# Mutations in a minibinder against acylphosphatase

The target is acylphosphatase from Candidatus Kaiserbacteria: MLTELHAVISGKVQGVGYRDFVRANAEELGLKGWVKNKSDDTVEILAQGYPEKLRAFSELLQEGSVLAKVSGVATEFRTPKILYDDFSVKA

The starting binder is: QIEELGEGNYKYIVILIILEGADEDDPFEPGGYIFYAKRPKSPSEAVERLLKAYPELREIPPSEYTMRIRIEN

The two are predicted to dock like this:
């Protein structure tokens, strides 16, 4: 069943290539949605796909990238209301 | 459960919250919340960080969800 993951990522996660890391992994897993920086220095993600792919994606979010230092990953699983066609980096 | 655990040297804490009516054995389904906290000060600090990310959880009576906490030292 198509599912939606919403996430809030905390740590040293802005200005370190983390949004591109997220986008690249979401595209590799066939996920649709978006990633953006928030004004409170967190990164917000919305990803849609099958539960197995979303589970793999959430594990990648915890690992971070070479420059990103992830200190927390908060996630909520939802039923999608609006379906996305791509995975984008939002401003 | 969390009231019996204080501050310490935790590597990470994982909090699972599953709302009433959701699949109680699968937090990756709608109605599930998961928080992974690296090096939190305490289990209650980790719970507070989850509640900051999803403040709607503060409005849900404890009888309407289950909470599980996994601790790694």

All structures and binding changes here are computed, not measured, and reflect how a model rates each variant's interface.

1. What happens when G32F adds a ring to the binder's second strand? Predicted binding is sharply reduced. G32 forms a backbone hydrogen bond with target F77, whereas the variant cannot be placed reliably on the target. The strand may need glycine's small size or flexibility here.

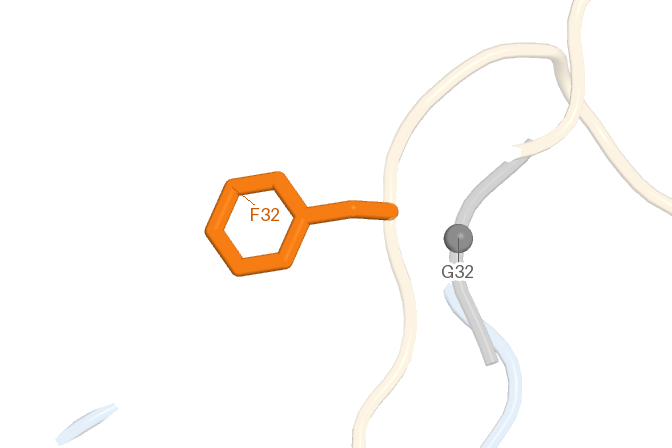
G32F is overlaid on the earlier pose, with the old residue gray and the new one orange; target residues, blue in close-ups, are too distant to appear. Only one of the repeated predictions is pictured each time, with dashes for its possible hydrogen bonds; a bond that most other predictions lack is treated as absent in the text.

2. How does F28W, which enlarges a ring in a binder loop, fare? It scores about level with the starting design and is not kept. Both rings lie against target R55 and F77, and tryptophan also reaches S58, so there seems to be spare room but little reward for filling it.

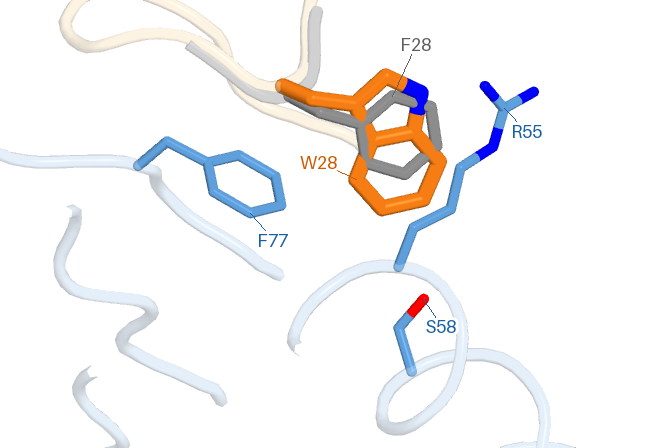
F28W is shown with target R55, S58 and F77.

3. What does a charge in the same loop, P30E, do? It is predicted to impair binding severely. Proline rests against target T3, R78 and T79. Glutamate keeps R78 and hydrogen bonds to T79 but leaves T3, while binder R49 loses its hydrogen bond to target S10. Proline's rigidity may hold the loop in a shape that fits.

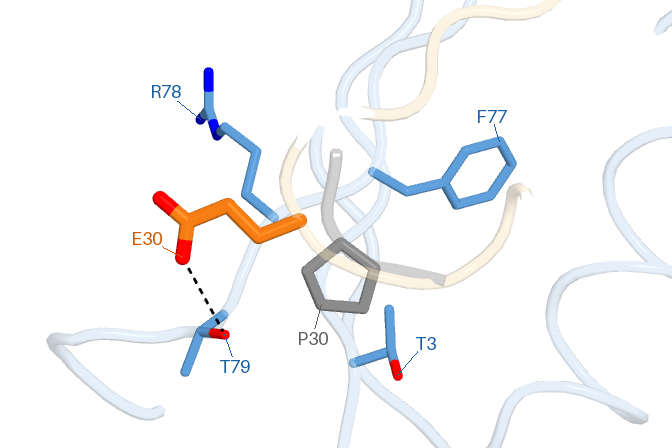
P30E is shown with target T3, F77, R78 and T79.

4. And A53R, in the binder's first helix? This variant scores far below the starting design. Alanine sits against target V8, but with arginine no dependable complex emerges. A long, charged side chain probably fits poorly against this nonpolar spot.

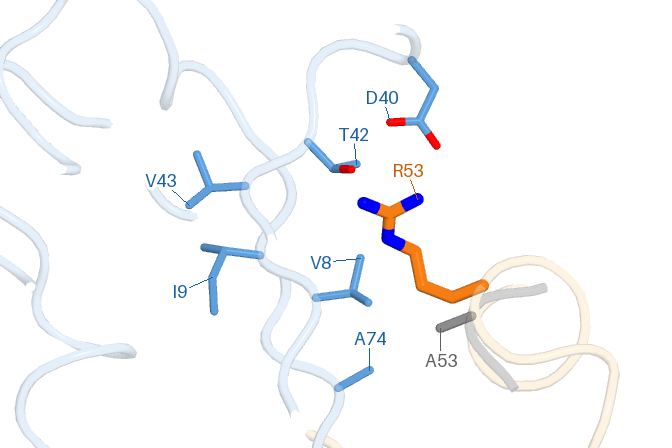
A53R is overlaid on the earlier pose beside target V8, I9, D40, T42, V43 and A74.

5. What comes of trimming the second strand's lysine with K38A? Predicted binding is essentially unchanged, and lysine stays. Alanine preserves both the packing and the backbone hydrogen bond with target S71, and binder R49 gains a hydrogen bond to that serine. The long side chain appears dispensable.

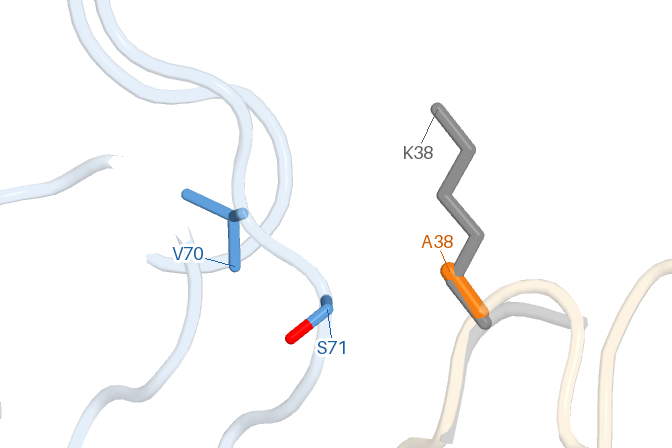
K38A is shown with target V70 and S71.

6. Suppose one binder loop gains an aromatic ring and another loses one, as in P30F/Y54V? The pair is predicted to be very damaging. F30 holds none of proline's contacts. Y54 packs against target H6, A74, T75 and E76, hydrogen bonding to all but T75, whereas valine only grazes A74. Binder G31 and G32 also lose their hydrogen bonds to target F77, as does Y33 to target E76, despite new contacts from binder F28 and K38. Either mutation could be responsible.

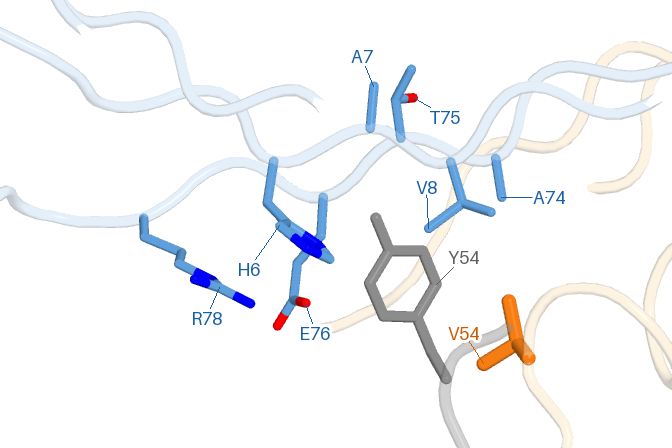
Y54V is shown with target H6, A7, V8, A74, T75, E76 and R78.

7. What about a branched side chain in the first helix, A53V? It is predicted to improve binding, and this variant becomes the working design. Valine keeps alanine's contact with target V8 and adds A74. A compact hydrophobic group seems to fill a space that alanine leaves open and arginine cannot use.

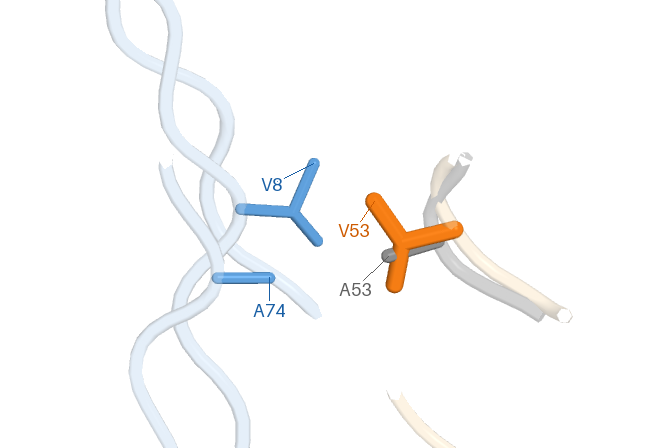
A53V is shown with target V8 and A74.

8. How does the second strand respond when Y33M/F35S replaces two of its rings? Predicted binding falls steeply, and the variant has no trustworthy placement. In the working design, Y33 packs against and hydrogen bonds to target E76, while F35 covers target G72, V73 and A74. Losing that hydrogen bond, the nonpolar cover, or both could explain the drop.

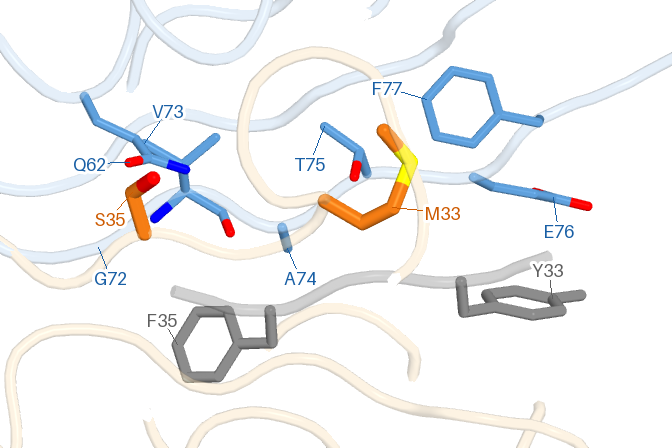
Y33M/F35S is overlaid on the earlier pose beside target Q62, G72, V73, A74, T75, E76 and F77.

9. Where does E29L/F35V, with aliphatic residues in the loop and strand, leave the binder? It scores above the working design, and both mutations are carried forward alongside A53V. E29 only brushes target T3, P51 and F77, whereas leucine settles against P51. V35 retains just target A74 from phenylalanine's contacts, and binder R49 loses its hydrogen bond to target S10. Leucine's nonpolar contact or valine's preference for strands may help, but neither is tested alone.

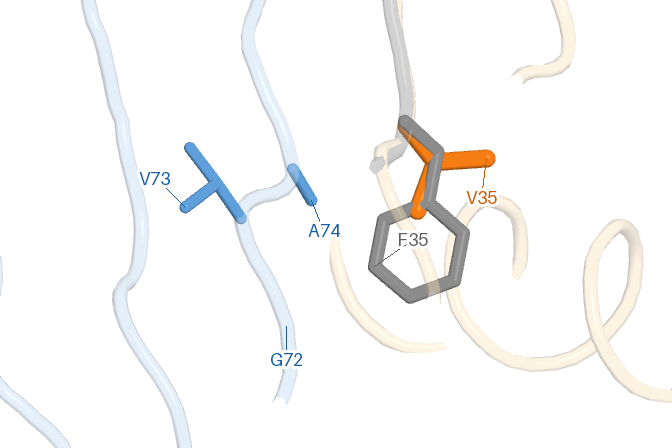
F35V is shown with target G72, V73 and A74.

10. Does Q1N, at the binder's amino terminus, make a difference? Predicted binding stays about the same, and the mutation is dropped. Neither amide side chain makes lasting contact with the target.

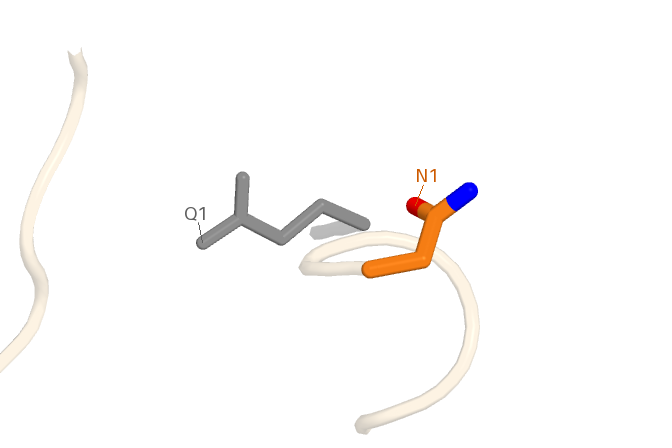
Q1N is shown with no target residue near enough to draw.

11. What follows when V14E/K38P puts a charge in the first strand and proline in the second? The variant scores far below the working design. V14 has no stable target contact, and glutamate merely skims target Q62. P38 still touches target S71 but loses the backbone hydrogen bond, as expected of a residue with no amide hydrogen. That loss is a plausible cause, though E14 might also disturb the binder's fold.

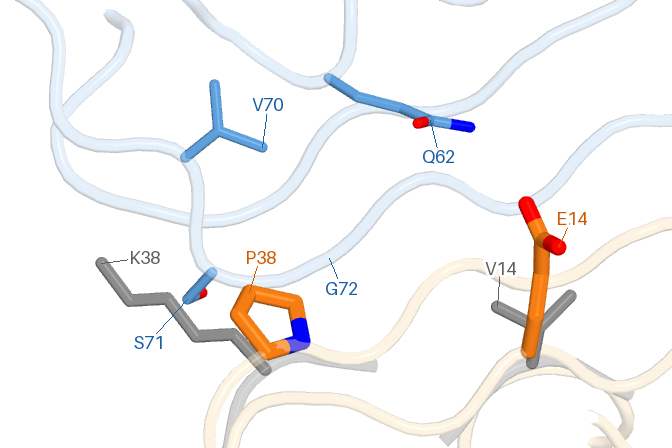
V14E/K38P is shown with target Q62, V70, S71 and G72.

12. What is the effect of adding a hydroxyl to the loop with F28Y? It is predicted to be tolerated, without a gain, so phenylalanine remains. Tyrosine leans on the same target residues, R55 and F77. Together with F28W, this suggests that any of these rings supplies the useful surface.

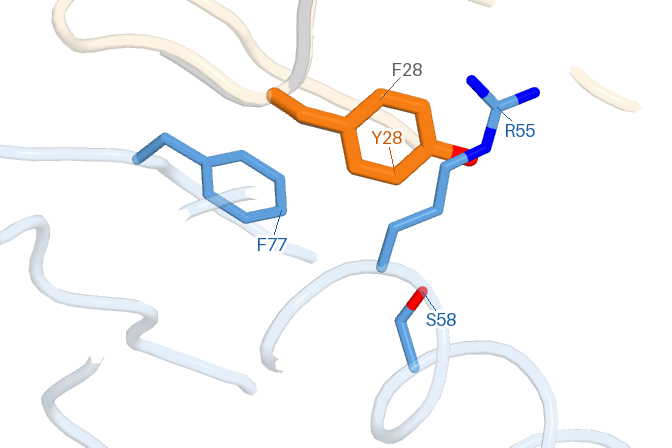
F28Y is shown with target R55, S58 and F77.

13. And if that tyrosine comes with a proline in another loop, G6P/F28Y? The pair scores roughly even with the working design and is not adopted. Binder position 6 has no persistent target contact with either residue, and Y28 again keeps phenylalanine's partners.

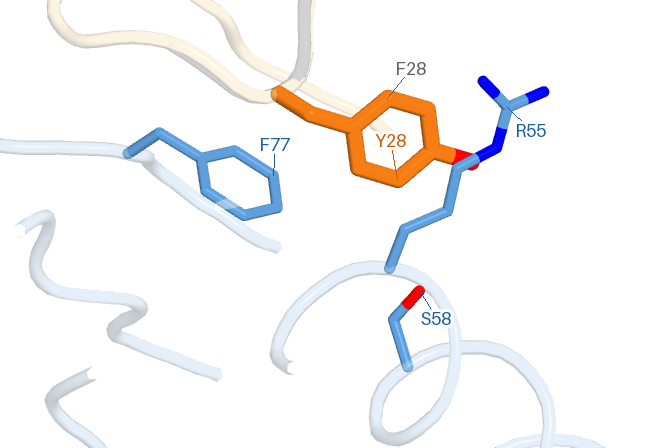
F28Y, from G6P/F28Y, is shown with target R55, S58 and F77.

14. What does shortening an acidic loop residue with E3D do? Predicted binding is about unchanged, and the working design stands. The charge is conserved, and neither side chain steadily engages the target.

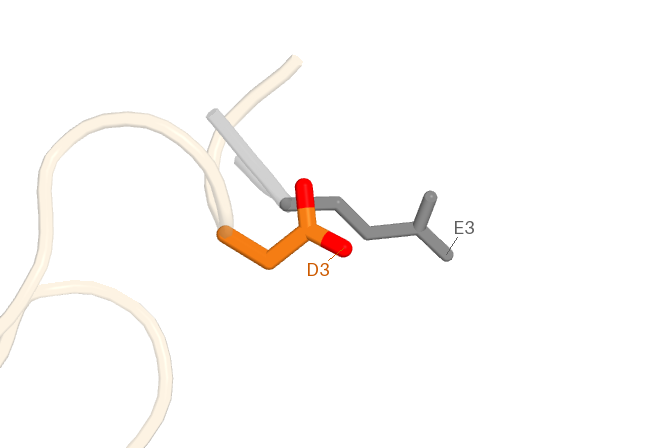
E3D is shown with no target residue within drawing range.

15. How do smaller side chains in the strand and helix, Y33N/V53A, compare? They are predicted to impair binding greatly. Asparagine keeps tyrosine's packing and hydrogen bond with target E76 and adds a bond to the backbone of target T75. Alanine keeps target V8 but gives up A74. Undoing the favorable A53V probably contributes, but the contacts do not readily explain so large a drop, and Y33N may share the cost.

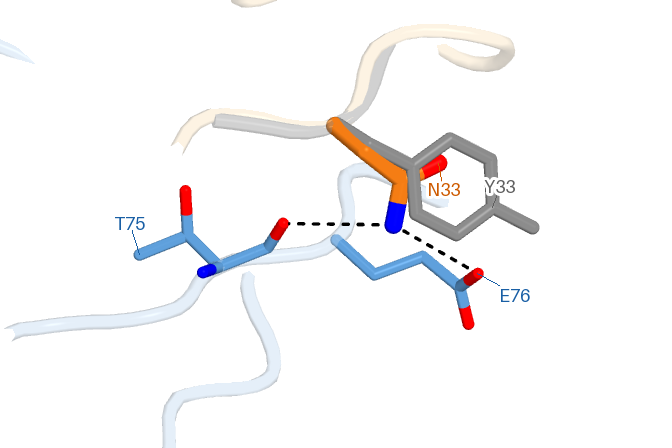
Y33N is shown with target T75 and E76.

16. What if K38P/P40I puts proline in the second strand and removes one from the following loop? Predicted binding is greatly reduced. Binder position 40 has no regular target contact before or after, while P38 again lacks the backbone bond to target S71. Binder V35 also loses its packing against target A74, and Y54 its hydrogen bond to that residue, suggesting that the disturbance spreads.

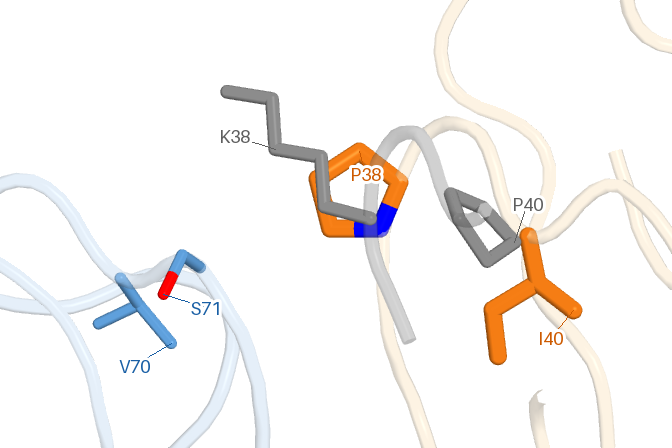
K38P/P40I is shown with target V70 and S71.

17. How does the combination F28Y/K38P turn out? It scores below the working design. Y28 retains the contacts with target R55 and F77, while P38 touches target S71 without the backbone bond. Since F28Y alone is tolerated, proline is the likely cause. The tolerance of K38A points to the backbone, rather than the missing lysine side chain, as the reason.

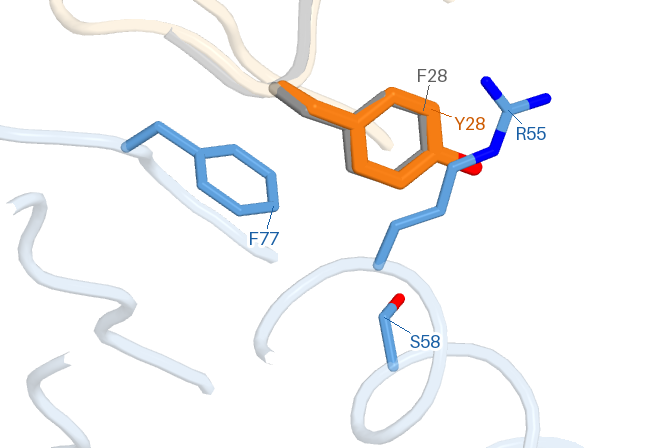
F28Y, from F28Y/K38P, is shown with target R55, S58 and F77.

The design with the best predicted binding carries E29L/F35V/A53V, scores above the start and has a confidently modelled interface: QIEELGEGNYKYIVILIILEGADEDDPFLPGGYIVYAKRPKSPSEAVERLLKVYPELREIPPSEYTMRIRIEN

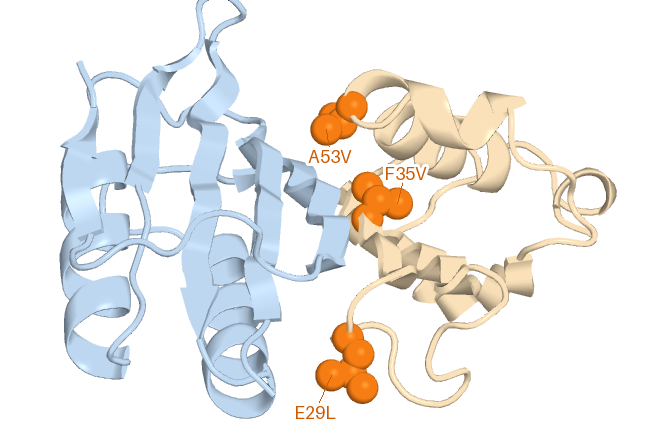
The final complex shows the target in pale blue and the binder in pale orange, with the E29L/F35V/A53V side chains as orange spheres.

What, then, does this target want from a binder? The predictions favor a strand paired with its own, through backbone hydrogen bonds from binder G31 and G32 to target F77, I34 to target T75, Y36 to target V73, and K38 to target S71. Glycine is preferred to phenylalanine at binder position 32, and position 38 accepts lysine or alanine, while every variant with proline there scores lower.

Around that strand, the predictions favor compact nonpolar side chains. The clearest case is binder V53 against target V8 and A74, where alanine does less well and arginine is best avoided. Binder L29 and V35, facing target P51 and A74, are supported only as a pair. In the binder's loop, phenylalanine, tyrosine or tryptophan serves at 28, and proline is much preferred to glutamate at 30. Binder Y33 and Y54, which combine packing with hydrogen bonds, look worth keeping, and serine at 35 looks risky, although that evidence comes only from paired mutations.